The target is a STAS-like domain-containing protein from Burkholderiales.

Target sequence: MKKLSVATEFSEFPAGRVPDDGPNSGERFREEKLLPLLNGSGDRIEINLDETMGYGSSFLEEAFAGLLRNNGKTERELRDRLVFVDSRIIYELMIWDYIAEEQARAR

Starting minibinder: MEEIIERLKEMIEFLIKFFKKKGISSEKIERFVEKAEKILEKFSDRLDKAKNKEELKKLRREIEDKIVELLIEIFEDEEQ

The predicted pose of the binder on its target:
């Protein structure tokens, strides 16, 4: 299983949707950290969401639902591949809801 | 600081929408909102007075823990 910590490998202050919003945007996280792991081997990927100053909705939506919009991923693939470490469980709920909404839209 | 409160408000708004999708009654949702707003109000002064990043992280985790407690409470009520 491959592992990715948002706090240590990207930023303790993830913020914004796109690079114009700042250096730690959801699009940047998706393209620079998530996508390379997803496009690599078929291993499951553990994403640790803890240790940050929290997450905004635009960051999470762009980082994860953007995988469906911009990178051809599906909800089924992501549920098979992604495992979250989220001691608060709420950010994980937000992520899966955004993915499900985008999947429904993609038909 | 203001960004932390904004993120927490966005989380609360998400949870309201999520509860509506799950068919949770308007009365229970309103009660959740009242309790969540009181939590934010109680911590607002402490967030404004936080001296450093470590204190802000601690306060944020405390607020999130209390919101998780409300989330769990709402679903326990649904099972009854």

Every structure here is predicted, and every effect on binding is computed from the modelled interface rather than measured.

## Mutant 1: Two charge reversals

What does K17E/L56I/E64R, that is, K17->E/L56->I/E64->R, do to the starting binder?

Result: The mutant scores far below the start, which remains the current lead. Binder K17 has no steady target contact, but L56 rests against target M53, and E64 forms a salt bridge with target R88 and a hydrogen bond with Y91. The mutant cannot be placed reliably on the target. Repulsion between the new arginine and target R88 is a plausible cause.

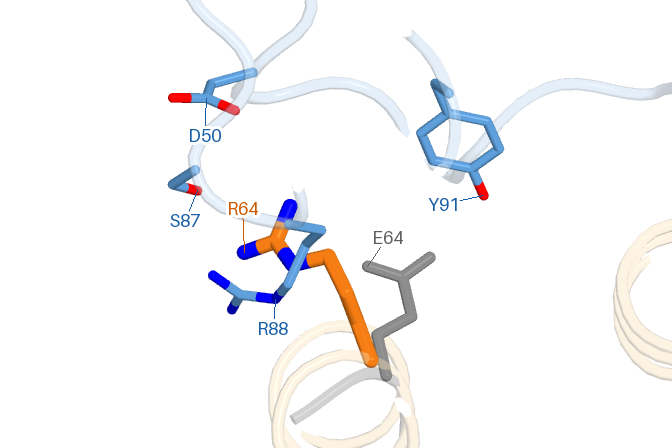
E64->R overlaid on the lead's pose, with the old side chain gray, the new one orange, and target D50, S87, R88 and Y91 blue. These views use one predicted model apiece and draw its polar contacts as dashes; some don't hold up in repeat predictions, and the text doesn't count them.

## Mutant 2: Smaller relatives

How does E10->D/F18->I/L56->V compare with the current lead?

Result: It is expected to be a weaker binder and is dropped. In the lead, E10 hydrogen-bonds to the backbone of target S57, while F18 and L56 meet target L93 and M53, respectively. The smaller replacements may fall short of these partners, although no dependable model of the complex shows this.

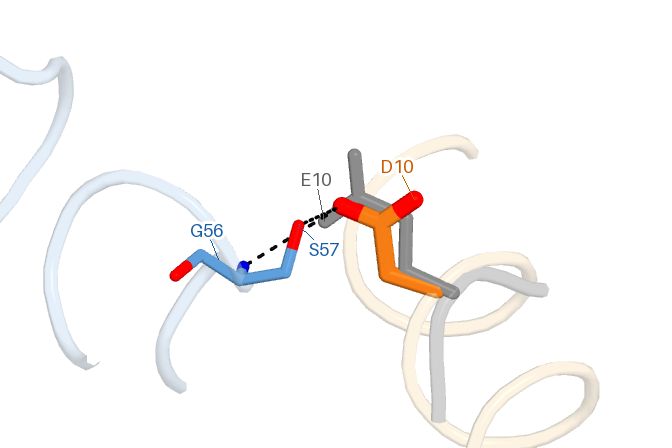
E10->D beside target G56 and S57.

## Mutant 3: Positions 4, 7 and 64

What happens with I4->F/R7->K/E64->M?

Result: The combination is predicted to be strongly deleterious, so the lead stays. Binder I4 touches target M53, and R7 hydrogen-bonds to the target backbone at P14, M53 and G54. The new contacts are uncertain, but methionine cannot reproduce the salt bridge from E64 to target R88.

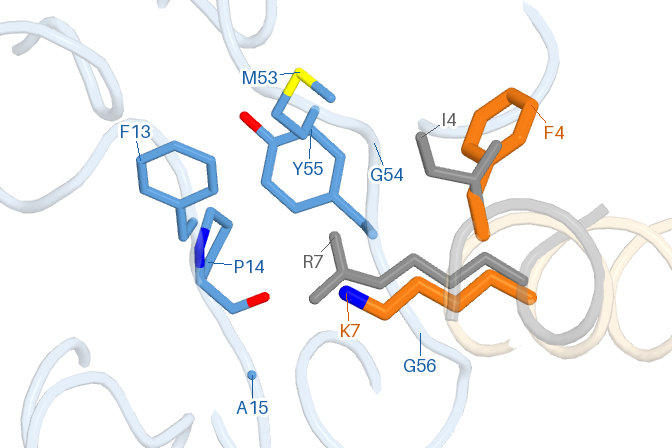
R7->K and I4->F overlaid on the lead's pose, near target P14, M53 and G54.

## Mutant 4: Keeping the charges

Does F14->L/R60->K/L71->I make a difference?

Result: It is far inferior by the score and is set aside. The lead's F14 lies across target L93, M94 and D97, its R60 bonds to the backbone of target T52, and its L71 touches target I89. Losing the broad aromatic ring may matter, but without a credible binding arrangement that remains a guess.

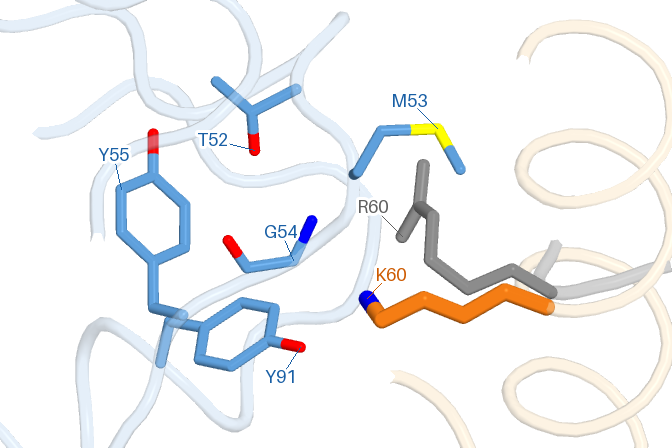
R60->K overlaid on the lead's pose, near target T52, M53 and G54.

## Mutant 5: Lysine, alanine and tryptophan

How does the binder respond to F14->K/K21->A/E64->W?

Result: The change is computed to be highly unfavorable and is not kept. No clear docking emerges. Besides replacing the F14 ring, the mutations remove two sets of salt bridges, from binder K21 to target D97 and E101 and from binder E64 to target R88, which may be too much to lose together.

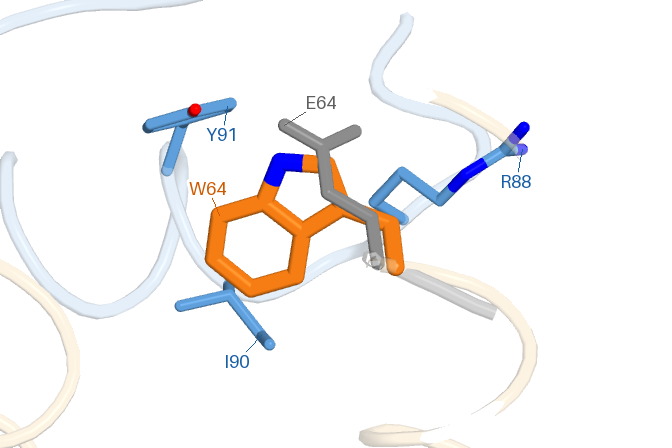
E64->W overlaid on the lead's pose, beside target R88, I90 and Y91.

## Mutant 6: Along the first helix

Where does R7->I/F14->K/F18->I land?

Result: It is predicted to be roughly neutral, and the lead is unchanged. Binder I7 gives up the arginine's backbone hydrogen bonds and only grazes target G56, while E10 loses its bond to target S57. In return, binder K14 lies along target M94 and Y98 and forms salt bridges with D97 and E101, and I18 touches target L93 and D97.

Gains and losses may cancel. Lysine's hydrocarbon stem and positive tip seem to fit this partly hydrophobic, partly acidic helix, which points suspicion in mutant 5 toward the other two mutations.

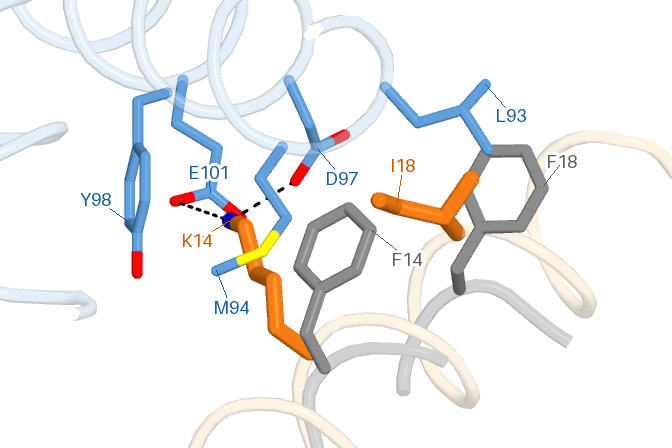
F14->K and F18->I against target L93, M94, D97, Y98 and E101.

## Mutant 7: Along the third helix

What follows from L56->R/R60->K/E64->N?

Result: A much weaker binder is expected, so the lead holds. Its placement is unresolved, but the mutant puts a charge where leucine met hydrophobic target M53 and removes the charge that paired with target R88. Either could be costly.

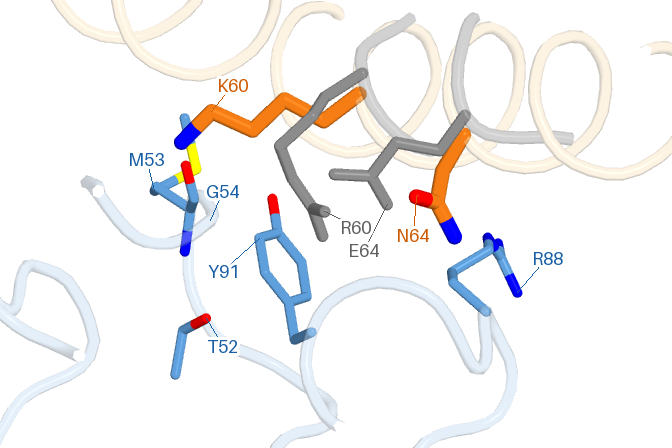
E64->N and R60->K overlaid on the lead's pose, near target T52, M53, R88 and Y91.

## Mutant 8: Positions 10, 15 and 53

How does E10->T/L15->K/K53->R fare?

Result: It scores far below the lead and is discarded. The model offers no trustworthy contacts. Arginine retains the charge that binder K53 presents to target E12, but threonine may not reach target S57, and lysine is probably a poor substitute for L15 against hydrophobic target I90.

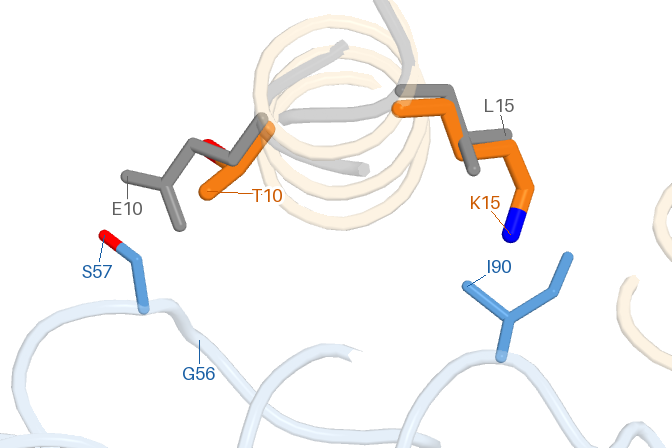
L15->K and E10->T overlaid on the lead's pose, near target G56, S57 and I90.

## Mutant 9: A tyrosine and two acids

What is the effect of K57->Y/R60->E/E64->D?

Result: The set is computed to be unfavorable and is left behind. Binder Y57 and E60 still touch target M53, but the salt bridges to target E12 and the hydrogen bond to the T52 backbone disappear. Binder D64 keeps the salt bridge with target R88 yet loses the bond to Y91, suggesting that glutamate's extra length lets it serve both partners.

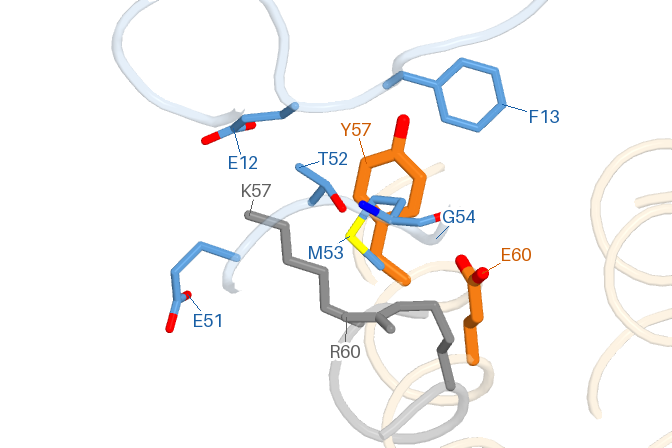
R60->E and K57->Y near target E12, T52 and M53.

## Mutant 10: Alanine, leucine and serine

Does I4->A/E10->L/K17->S shift the prediction?

Result: This mutant is far inferior by the score, and the lead stands. Its binding geometry is uncertain. Alanine offers target M53 less surface, and leucine's side chain cannot make the hydrogen bond from binder E10 to target S57, a possible source of the decline.

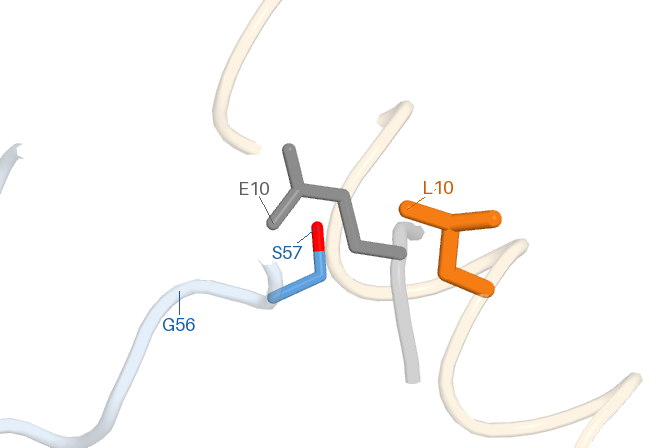
E10->L beside target G56 and S57.

## Mutant 11: Positions 3, 57 and 60

What comes of E3->F/K57->R/R60->V?

Result: The mutant is expected to be a much stronger binder and becomes the current lead. Binder V60 and R57 both contact target M53, although their predecessors' bonds to target T52 and E12 are gone. Position 3, which only brushed target A15, now has no steady partner. Elsewhere, binder R61 gains a hydrogen bond to target S87, and R7 gains contact with target G56.

A compact hydrophobic valine may suit target M53 better than the charged residues tried at position 60, but the three mutations cannot be credited separately.

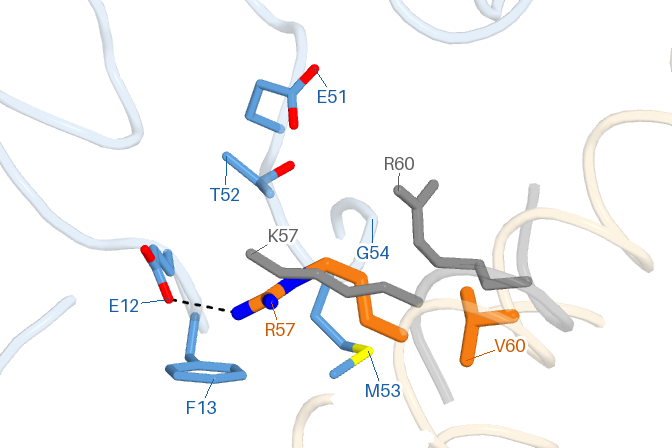
K57->R and R60->V near target E12, T52 and M53.

## Mutant 12: Three nonpolar replacements

How does the new lead take R7->A/M11->F/E64->I?

Result: The mutations are predicted to be strongly deleterious and are not adopted. No reliable complex is obtained. Alanine removes R7's hydrogen bonds, phenylalanine may crowd target I90 and Y91 where M11 fitted, and isoleucine cannot pair with target R88. Since mutant 6 tolerates losing R7, the latter two look more suspect.

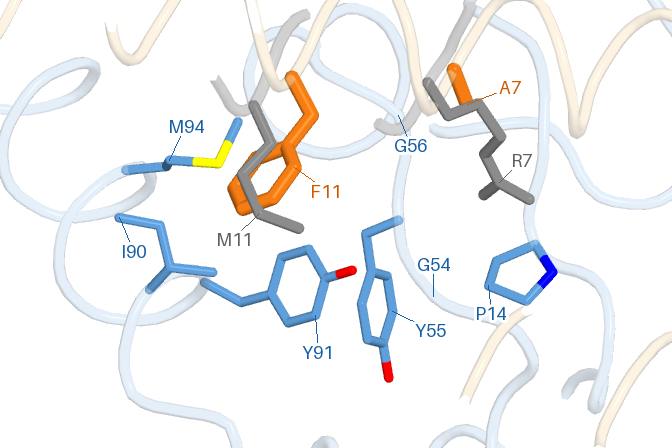
R7->A and M11->F near target P14, G54, I90 and Y91.

## Mutant 13: Redistributing arginines

What does R7->Q/K21->R/R57->M do?

Result: It scores above the current lead and replaces it. Binder Q7 rests on target G56 without the old backbone hydrogen bonds, so those appear dispensable. R21 preserves the salt bridges to target D97 and E101, and M57 extends its contact from target M53 to E51 and T52. Binder F18 also picks up target D97. The added packing may help, though no single mutation is isolated.

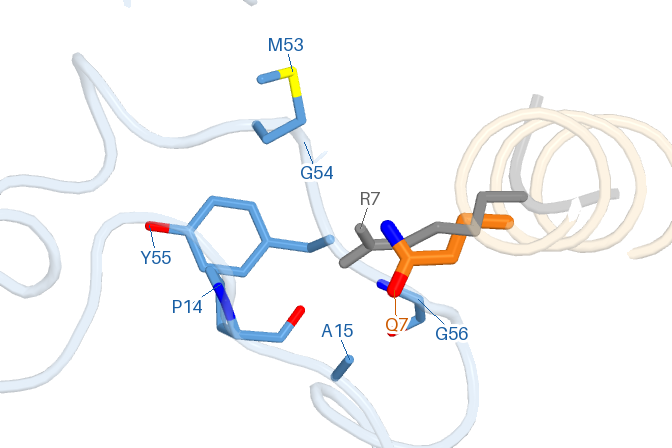
R7->Q near target P14, M53, G54, Y55 and G56.

## Mutant 14: Positions 10, 15 and 18

Where does E10->R/L15->I/F18->W leave the design?

Result: The trio is computed to be highly unfavorable, so mutant 13 remains the lead. There, E10 hydrogen-bonds to target S57 through both its backbone and side chain, and arginine cannot take over as an acceptor. The other mutations could disturb packing against target I90, L93 and D97, but the model is too uncertain to tell.

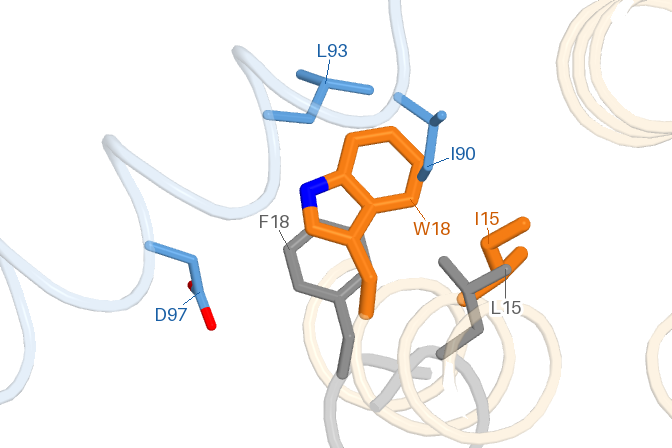
F18->W and L15->I beside target I90, L93 and D97.

## Mutant 15: Valine, arginine and leucine

How does I4->V/M57->R/F75->L compare?

Result: It is superior by the score and becomes the current lead. Binder V4 has only a glancing contact with target M53, where isoleucine packed. R57 keeps target M53 but lets go of E51 and T52, and position 75 has no steady target contact before or after. These contacts do not explain the gain.

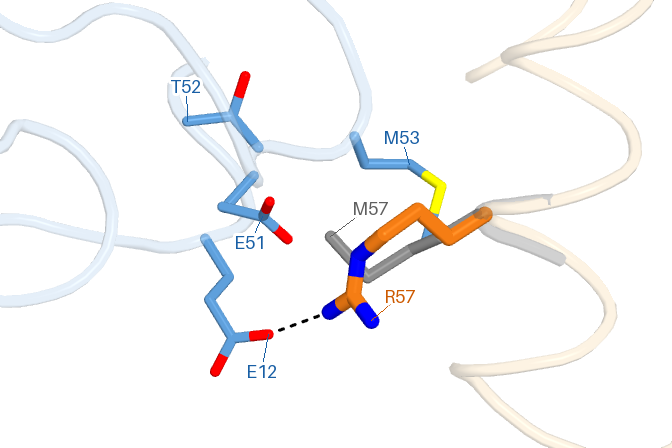
M57->R near target E12, E51, T52 and M53.

## Mutant 16: Added positive charge

What happens with E10->K/F14->L/F18->R?

Result: It scores far below the current lead and is not retained. Lysine replaces the acid that bonds to target S57, and the binder loses both rings covering target L93, M94, D97 and Y98. With no convincing placement, the share of each loss is unknown.

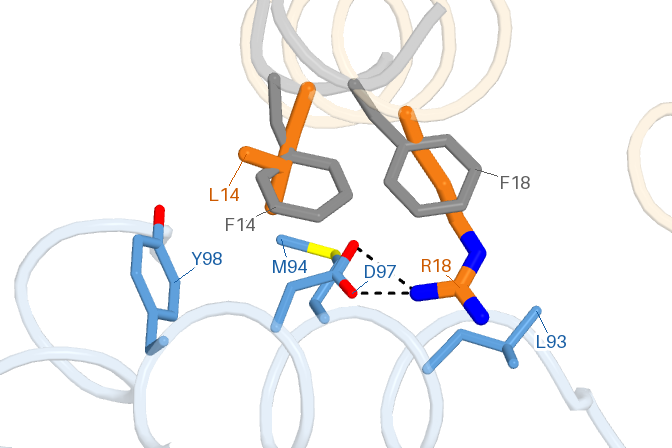
F14->L and F18->R against target L93, M94, D97 and Y98.

## What this target wants

The best design overall is mutant 15, which carries E3->F/I4->V/R7->Q/K21->R/K57->R/R60->V/F75->L and is expected to be a much stronger binder than the start.

Final sequence: MEFVIEQLKEMIEFLIKFFKRKGISSEKIERFVEKAEKILEKFSDRLDKAKNKEELRKLVREIEDKIVELLIEILEDEEQ

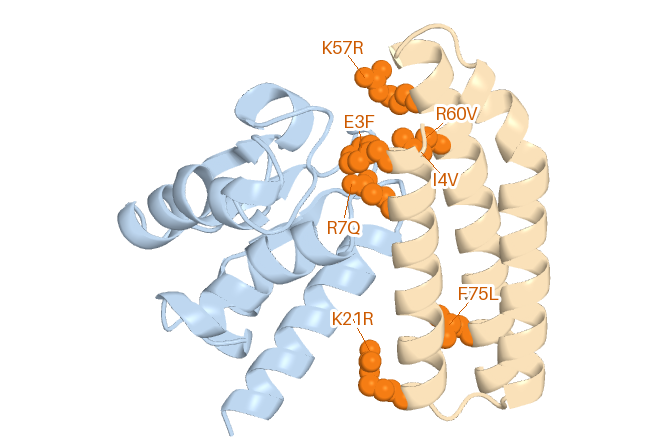
The final complex, with the target pale blue, the binder pale orange, and side chains that differ from the start as orange spheres.

The predictions favor keeping two binder glutamates: E10 for hydrogen bonds to target S57, and E64 for target R88 and Y91. Every mutant that replaces either scores lower, even with aspartate, although other mutations always come along.

They also favor hydrophobic contact, with binder M11, L15 and V68 around target I90, and L56 and a compact V60 against target M53. Binder F14 and F18 cover the target helix from L93 to Y98, though lysine and isoleucine are tolerated there in one combination. Positive side chains at binder 21 and 53 complement the target's acids (D97 and E101 for the first, E12 for the second), while binder R61 hydrogen-bonds to target S87. Binder positions 7 and 57 accept more variety.

The changes to avoid, as modelled, are shortening, neutralizing or reversing the two glutamates, and probably putting charges at binder 15 or 56, where leucines meet hydrophobic parts of the target.